Designing a nanobody against an Amycolatopsis riboflavin kinase/FMN adenylyltransferase

A leucine near the end of a strand marks this site, offering a binder both a greasy side chain and a backbone open to hydrogen bonding. Small strand residues and a long loop lie around it. The target is the bifunctional riboflavin kinase/FMN adenylyltransferase of Amycolatopsis, and the binder is a 117-residue nanobody.

Target sequence: MVEILGSVTGAVVHGDGRGKDLGFPTANIGFDGSAPIPADGVYAGHVRILALAGPDDRREFPEPLPALVSVGSNVTFDGTHRTVEAYLLDFDQDLYGCVAEVTVELFLRGQVKFASVAELIEQMRRDEDRGREFFASRR

Starting nanobody: QVQLQESGGGLVQPGGSLRLSCAASGFVSSIKVMRWYRQAPGEEREFVAFIITSNGNTNYADSVKGRFTISRDNGKNTLYLQMNSLKPEDTAVYFCVAFRGNKPGSWGQGTQVTVSS

Predicted structure:
């Protein structure tokens, strides 16, 4: 039985680019600030495309797309802003402008601050290993 | 198959309003997202707004925020675009598009909107 812990739906928007710079490109999900979203943390889950990006977009690719999903909070000029970032496994296509549904299916850990970039990368590799074990167990 | 027919376009003065309609027929239960696009002569098609059928969430291009409102009726077969405070730069053919996942969208024929004094 597949158990879904939560979901977020919205347009794939531009993020800060930090994941891409560290070798973990992300799809950032824009959503209404009043929408229910999962608690902060890092999850294993999936991305499903509800609409392709533009009028001439004719791409095909397997779905659902396995992902590591980071739910976080940022302080902005307008106050606290919640974020949903999906790190797609084995997928290198640009999804900007698509409408996507992100499901979170396994809680991996809470959000933590890292003392260095090296510690962050090591934690992301551990997250990926656990995510891959989860996805493989469901085949 | 999904078929789409737009209506409600026309000529309007700057500052005026129009309401576009898009009637959907066929296998409408498969529609996940409906969008409005517009295209001015010599320009690329431009995103205007979308609505997600499962939860009603909406999204707008910055150029139309606060002026345009996308909605659907309770029967879920008709998409609307209420356009207020119209400007000459809103002049375009407006297209309704239905999306059924990671497949190309199903397009209507378009309806002309002209904003001119």
């Amino acid at each position: 039985m597949v158990e879904i812990l939560g979901s977020v739906t919205g347009a794939v928007v531009h993020g800060d680019g930090r994941g891409k710079d560290l070798g973990f490109p992300t799809a950032n999900i824009g959503f209404d600030g009043s929408a229910p979203i999962p608690a902060d943390g890092v999850y294993a889950g999936h991305v499903r495309i509800l609409a392709l990006a533009g009028p001439d977009d004719r791409r095909e690719f397997p779905e659902p797309l396995p992902a590591l999903v980071s739910v976080g909070s940022n302080v902005t000029f307008d106050g606290t802003h919640r974020t949903v970032e999906a790190y797609l496994l084995d997928f290198d296509q640009d999804l900007y402008g698509c409408v996507a549904e992100v499901t979170v299916e396994l809680f991996l850990r809470g959000q933590v601050k890292f003392a260095s970039v090296a510690e962050l990368i090591e934690q992301m590799r551990r997250d990926e290993d656990r995510g891959r074990e989860f996805f493989a167990s469901r085949r | 198959q999904v078929q789409l027919q737009e209506s409600g376009g026309g000529l309007v003065q700057p500052g005026g309003s129009l309401r576009l309609s898009c009637a959907a027929s066929g296998f409408v239960s498969s529609i996940k997202v409906m969008r409005w696009y517009r295209q001015a002569p010599g320009e690329e098609r431009e995103f205007v707004a979308f609505i997600i059928t499962s939860n009603g969430n909406t999204n707008y291009a910055d150029s139309v925020k606060g002026r345009f409102t996308i909605s659907r009726d309770n029967g879920k077969n008709t998409l609307y675009l209420q356009m207020n405070s119209l400007k000459p730069e809103d002049t375009a053919v407006y297209f309704c598009v239905a999306f059924r996942g990671n497949k190309p969208g199903s397009w209507g024929q378009g309806t002309q909107v002209t904003v001119s004094s």

All structures and outcomes here come from computation, not from experiment. Residues are numbered sequentially along each chain, not by an antibody scheme. Each step makes one or more swaps in the parent, the best design so far, and is compared with it.

1. What follows from F99D and G105P, both in the binder's CDR3? Result: The pair is predicted to impair binding, and the parent stays. Asp99 still rests against target Ala51, as phenylalanine did, and position 105 has no steady contact either way. A few contacts form elsewhere, but binder Arg35 loses hydrogen bonds to the target backbone at Ala53 and Gly97, as does binder Asn102 at Phe61. A charge may suit this nonpolar spot poorly, though proline could also distort the loop.

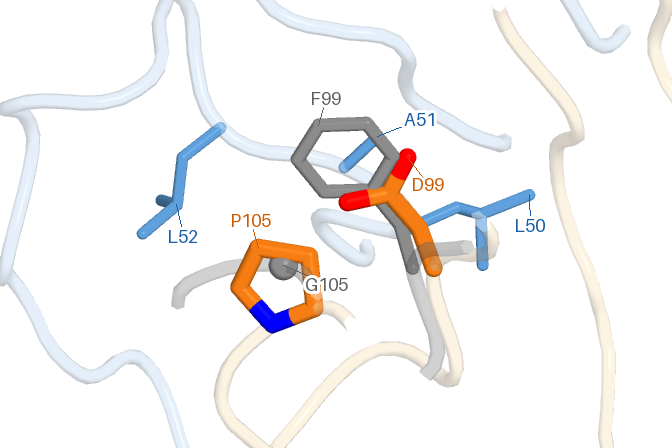
F99D and G105P near target Leu50, Ala51 and Leu52, with old side chains gray, new ones orange and target residues blue. Throughout, dashed lines are the polar contacts of just the one model drawn; a bond that most other predictions lack is treated as absent in the text.

2. How does the design fare with V33A and R35T in CDR1? Result: These swaps are predicted to impair binding severely and are dropped. In the parent, Val33 packs against target Leu50, Ala51 and Val99, while Arg35 hydrogen-bonds to the target backbone at Leu52, Ala53 and Gly97. Shorter side chains probably cannot reach these partners, but the variant cannot be placed reliably, and neither swap can be blamed alone.

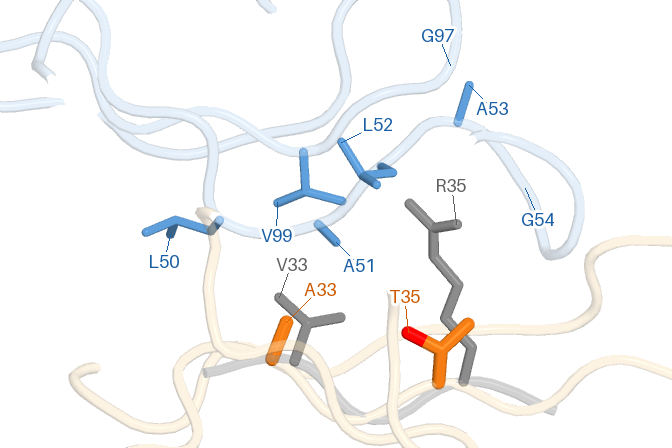
V33A and R35T, with target Leu50 through Gly54, Gly97 and Val99.

3. What do T53I and N57Q do in CDR2? Result: They are predicted to improve binding, and both enter the parent. Binder Asn57 only grazes target Thr9, whereas glutamine, one carbon longer, hydrogen-bonds to its backbone. Position 53 makes no lasting contact before or after. The added reach is a plausible cause, although the swaps are not tested separately.

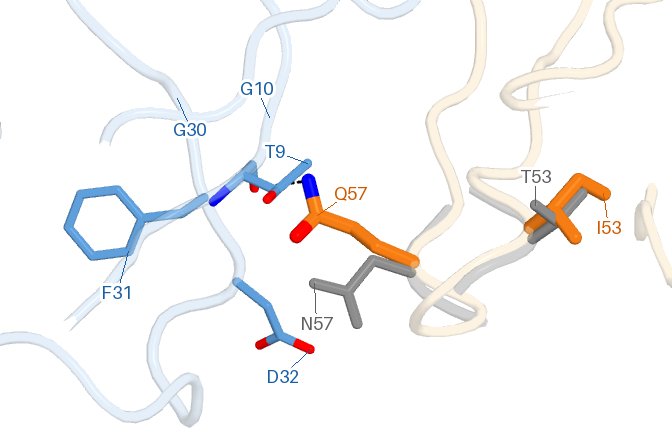
T53I and N57Q, with target Thr9, Gly10, Phe31 and Asp32.

4. What happens when CDR3 takes G101A and N102S? Result: Predicted binding is about the same, so the parent is kept. Ala101 trades glycine's backbone hydrogen bond with target Leu50 for packing. Ser102 gives up asparagine's packing against target Ile49 and Glu63, but pairs backbone to backbone with Ile49 and Phe61. Binder Lys32 also comes near the like-charged target Arg48. Gains and losses may simply cancel.

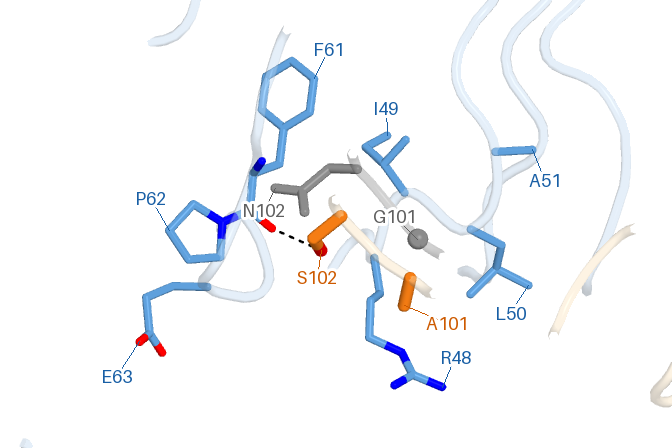
G101A and N102S, with target Arg48, Ile49, Leu50, Phe61 and Glu63.

5. What is the effect of adding a hydroxyl in CDR3 through F99Y? Result: The swap is predicted to improve binding and is carried forward. Both rings lie against target Ala51, and in the binder's framework Arg45 now meets target Pro55. Tyrosine may settle the nanobody a little differently, but no hydrogen bond from its hydroxyl to the target explains the gain.

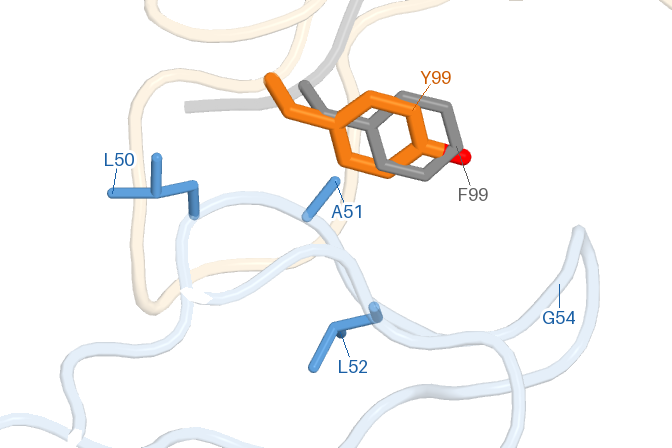
F99Y, with target Leu50, Ala51, Leu52 and Gly54.

6. How does the CDR2 swap I52T turn out? Result: Threonine is predicted to impair binding, so isoleucine remains. Binder Ile52 fits against target Thr9 and Val99, while Thr52 hardly reaches either. This patch of strand seems to need the larger, more hydrophobic side chain to cover it.

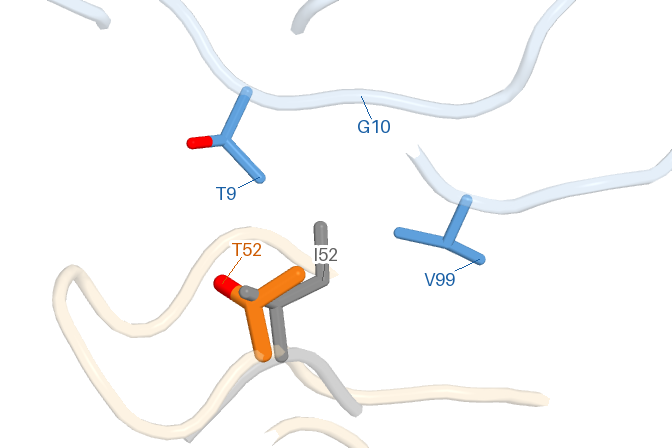
I52T, with target Thr9, Gly10 and Val99.

7. What comes of F50Q, which replaces a CDR2 ring with an amide? Result: Binding is predicted to improve, and Gln50 joins the parent. Phenylalanine packs against target Ala11 and Val99, which glutamine only brushes. Binder Tyr99 gains contact with target Leu52, while binder Arg35 loses its bond to target Ala53. Removing bulk may let neighbouring residues sit better, but the contacts do not clearly explain the outcome.

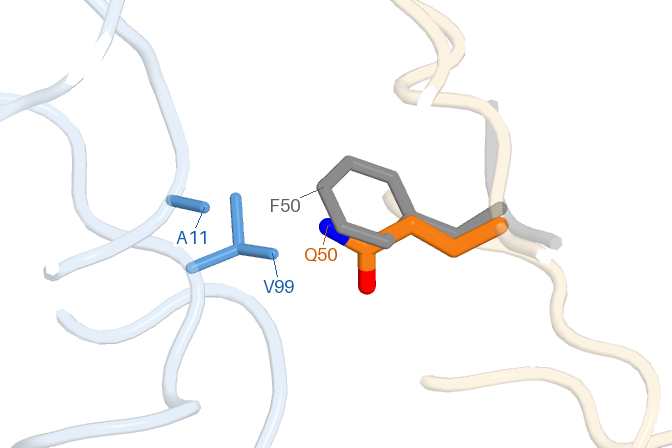
F50Q, with target Ala11 and Val99.

8. What if R35L in CDR1 is combined with Y99G in CDR3? Result: The combination is predicted to impair binding and is set aside. The nanobody sits differently on the target. Leu35 touches target Val99, but its side chain cannot replace arginine's hydrogen bonds to target Leu52 and Gly97. Gly99 merely skims target Leu50 and Ala51, where tyrosine lay against Ala51 and Leu52. Either loss could underlie the shift.

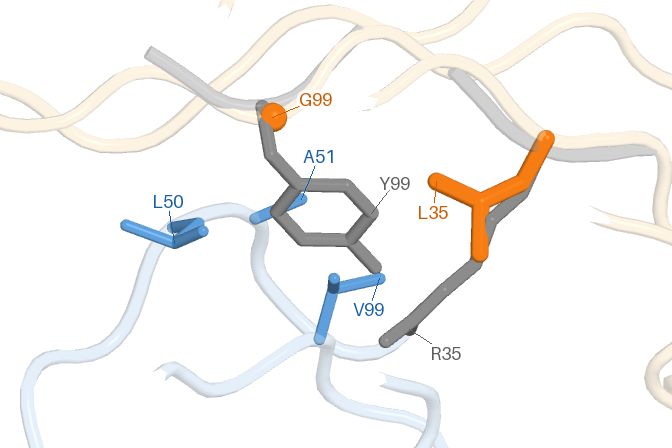
R35L and Y99G near target Leu50, Ala51 and Val99, with the old binder laid onto the new pose.

9. What does N102L do in CDR3? Result: It is predicted to impair binding, and the parent stands. Binder Asn102 hydrogen-bonds to the backbone of target Phe61 and packs against Phe61 and Pro62. Leucine keeps only the Pro62 contact, and binder Tyr99 also parts from target Leu52. Losing all hold on Phe61 is the likely cost.

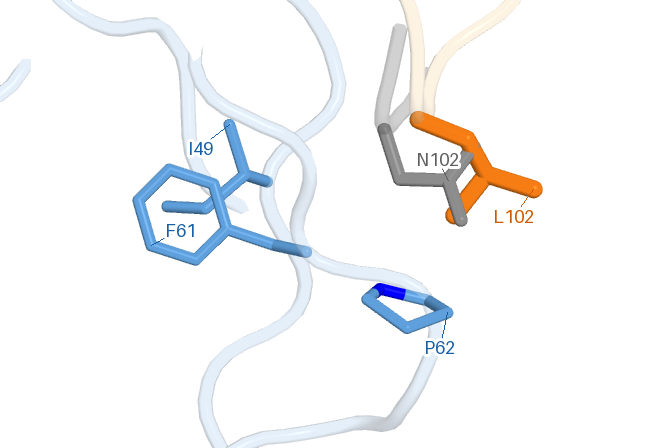
N102L, with target Ile49, Phe61 and Pro62.

10. How does the design respond to Y99V in CDR3? Result: Valine is predicted to impair binding greatly and is not kept. It still meets target Ala51 but no longer Leu52. Elsewhere, binder Val33 leaves target Leu50, binder Arg35 loses its bond to target Gly97, and binder Arg45 leaves target Pro55. A short, branched side chain apparently cannot support the surrounding interface as a ring does.

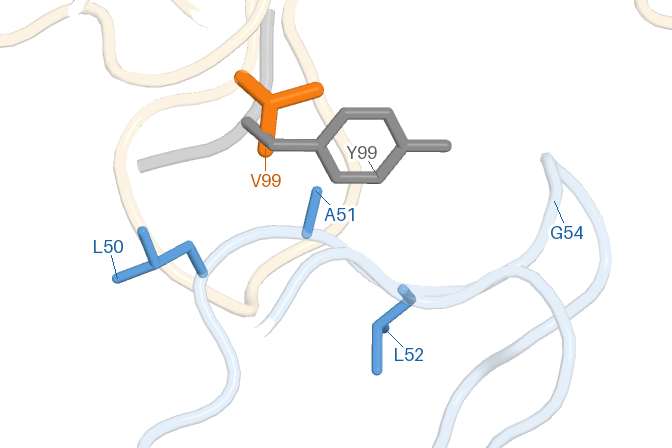
Y99V, with target Leu50, Ala51, Leu52 and Gly54.

11. What about Q57H in CDR2 together with Y99M in CDR3? Result: The two are predicted to impair binding sharply, leaving the parent in place. The parent's Gln57 bonds to the target backbone at Thr9 and Asp32 and packs against Phe31 and Asp32, while its Tyr99 covers target Ala51 and Leu52. No dependable arrangement emerges for the variant. Disturbing both patches may be the cause, but each swap's share is unknown.

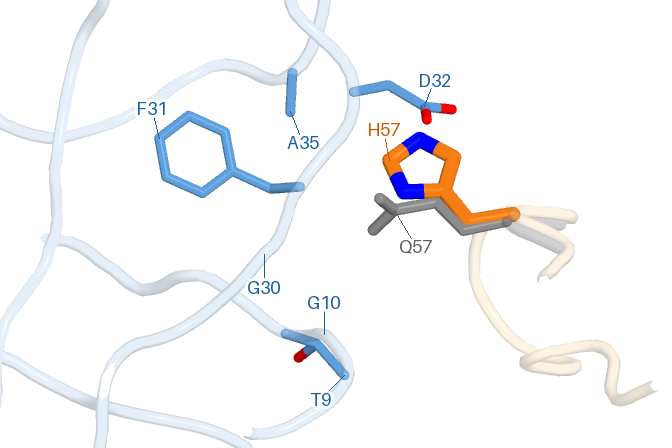
Q57H near target Thr9, Phe31 and Asp32, with the variant laid onto the parent's pose.

12. What follows from reversing a CDR3 charge with R100E? Result: Predicted binding is essentially unchanged, and Arg100 stays. Either residue makes only glancing contact with target Leu50, which suggests that charge here matters little to the interface.

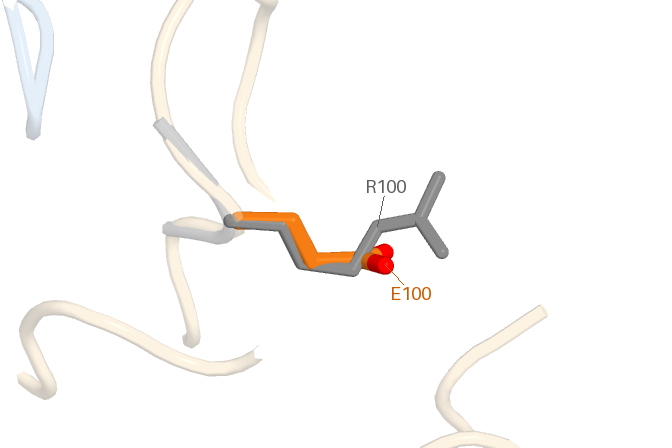
R100E, with no target residue close enough to be drawn.

13. How does G101L, next along CDR3, fare? Result: The swap is predicted to leave binding much as it is and is not adopted. Glycine's backbone hydrogen bond with target Leu50 gives way to faint contact with Arg48, Ile49 and Leu50. Binder Tyr99 loses target Leu52, and binder Asn102 loses its packing and backbone pairing with target Phe61, though another hydrogen bond to it remains. As in step 4, the Leu50 bond seems dispensable, but the contacts do not show what offsets the losses.

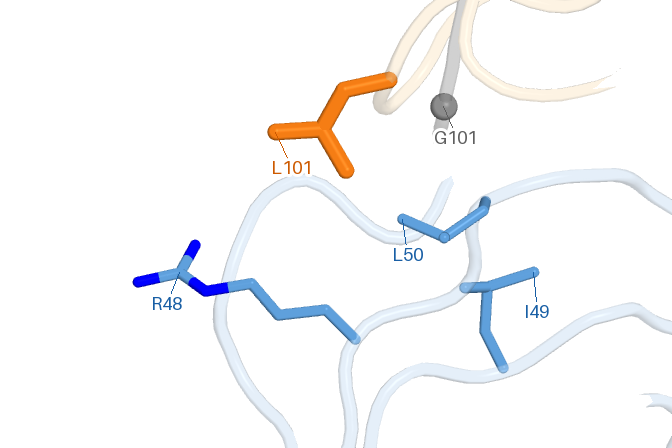
G101L, with target Arg48, Ile49 and Leu50.

14. What does the CDR3 swap Y99H bring? Result: Little change in binding is predicted, so the parent keeps tyrosine. Histidine packs against target Ala51 but not Leu52, which binder Pro104 also leaves. Binder Asn102 loses its backbone pairing with target Phe61, keeps its other bond there and gains target Glu63. Set beside step 10, this suggests that a flat ring at binder position 99 matters more than reaching target Leu52.

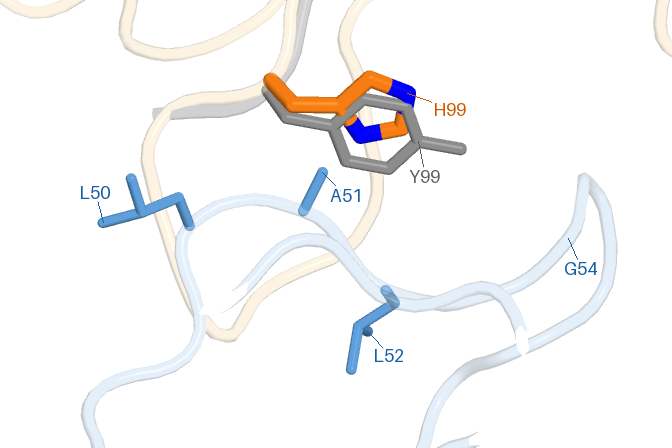
Y99H, with target Leu50, Ala51, Leu52 and Gly54.

15. What happens when Y99V is paired with P104G, also in CDR3? Result: Together they are predicted to impair binding heavily, and both are discarded. Valine again holds target Ala51 without Leu52, and glycine gives up proline's packing against target Leu52 and Arg58. Binder Lys32 and Val33 lose target Leu50, and binder Arg35 loses target Gly97. Y99V alone already carries a large predicted cost, so the effect of P104G is unclear.

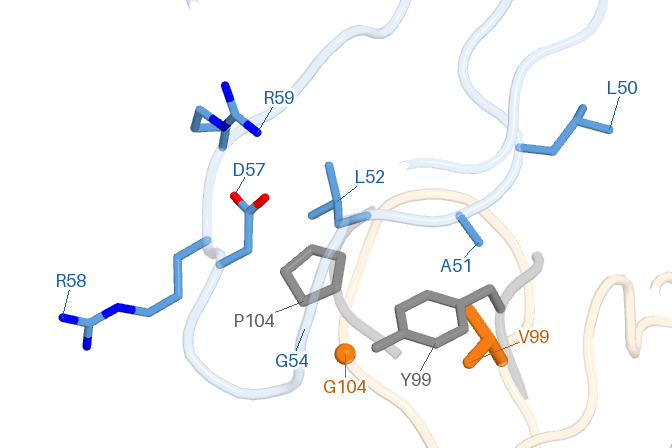
Y99V and P104G, with target Leu50, Ala51, Leu52 and Arg58.

16. What is the outcome of N102F in CDR3? Result: Predicted binding holds about level, and the parent is retained. Phenylalanine lacks asparagine's amide, yet keeps the backbone pairing with target Phe61, adds one with Ile49 and still packs against Phe61 and Pro62. Binder Gln57 trades a bond to target Thr9 for one to Gly30. Serine, leucine and phenylalanine together suggest that staying bonded to Phe61 counts for more than side-chain size.

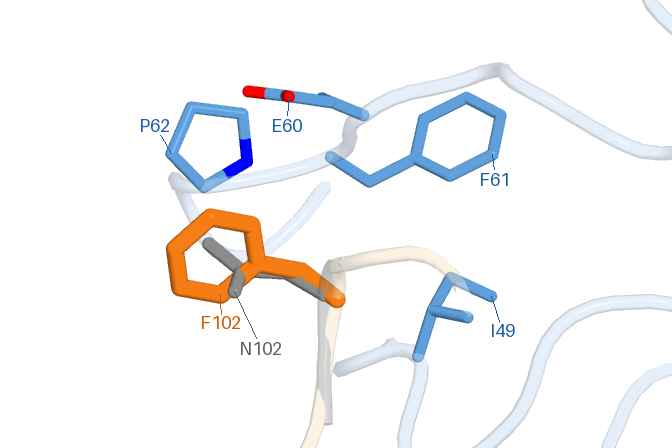
N102F, with target Ile49, Glu60, Phe61 and Pro62.

17. What do V33L in CDR1 and S54V in CDR2 do together? Result: They are predicted to impair binding strongly, and neither is kept. Leu33 retains target Ala51 and Val99 but loses Leu50. Val54 presses on target Thr9, which serine only grazed. Meanwhile binder Ile52 loses target Gly10, and binder Gln57 loses target Thr9 and Phe31. Extra bulk at either position may push neighbours out of place.

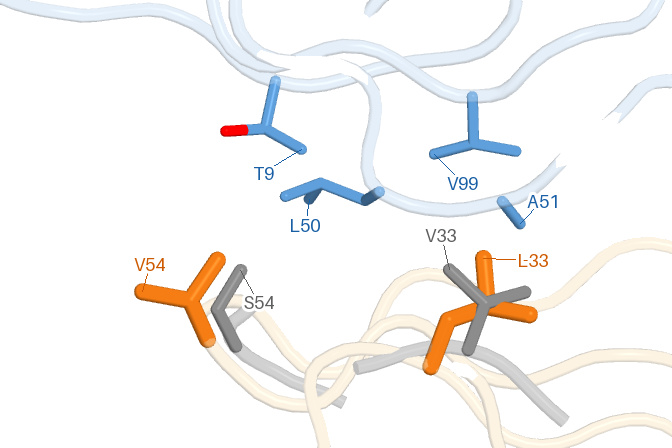
V33L and S54V, with target Thr9, Leu50, Ala51 and Val99.

The best design overall is the parent formed at step 7. It carries F50Q, T53I, N57Q and F99Y, which together are predicted to improve binding greatly over the start, and its interface is modelled with confidence.

Final nanobody: QVQLQESGGGLVQPGGSLRLSCAASGFVSSIKVMRWYRQAPGEEREFVAQIIISNGQTNYADSVKGRFTISRDNGKNTLYLQMNSLKPEDTAVYFCVAYRGNKPGSWGQGTQVTVSS

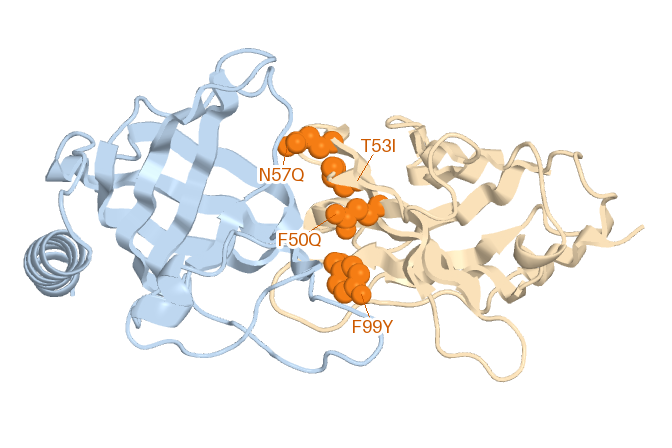
The whole final complex, with the target pale blue, the binder pale orange and side chains that differ from the start as orange spheres.

The predictions favor a binder that covers the target's nonpolar Leu50, Ala51, Leu52 and Val99 while hydrogen-bonding to exposed backbone nearby. On the binder, that means a flat ring at 99, preferably tyrosine or histidine, and hydrophobic isoleucine at 52, with glutamine preferred over phenylalanine at 50. Compact Val33 and the long hydrogen-bonding side chains of Arg35 and Gln57 also appear favored, though that evidence comes from paired swaps. Binder position 102 accepts different side chains when a bond to target Phe61 survives, and 100 and 101 tolerate the swaps tried. The binder's Tyr37, Arg45 and Trp107 gather on target Pro55, but their importance is untested.

The predictions argue against valine at binder position 99, threonine at 52 and leucine at 102. Less certainly, they also discourage shortening the binder's Arg35, resizing its Val33 or crowding its contacts around target Thr9.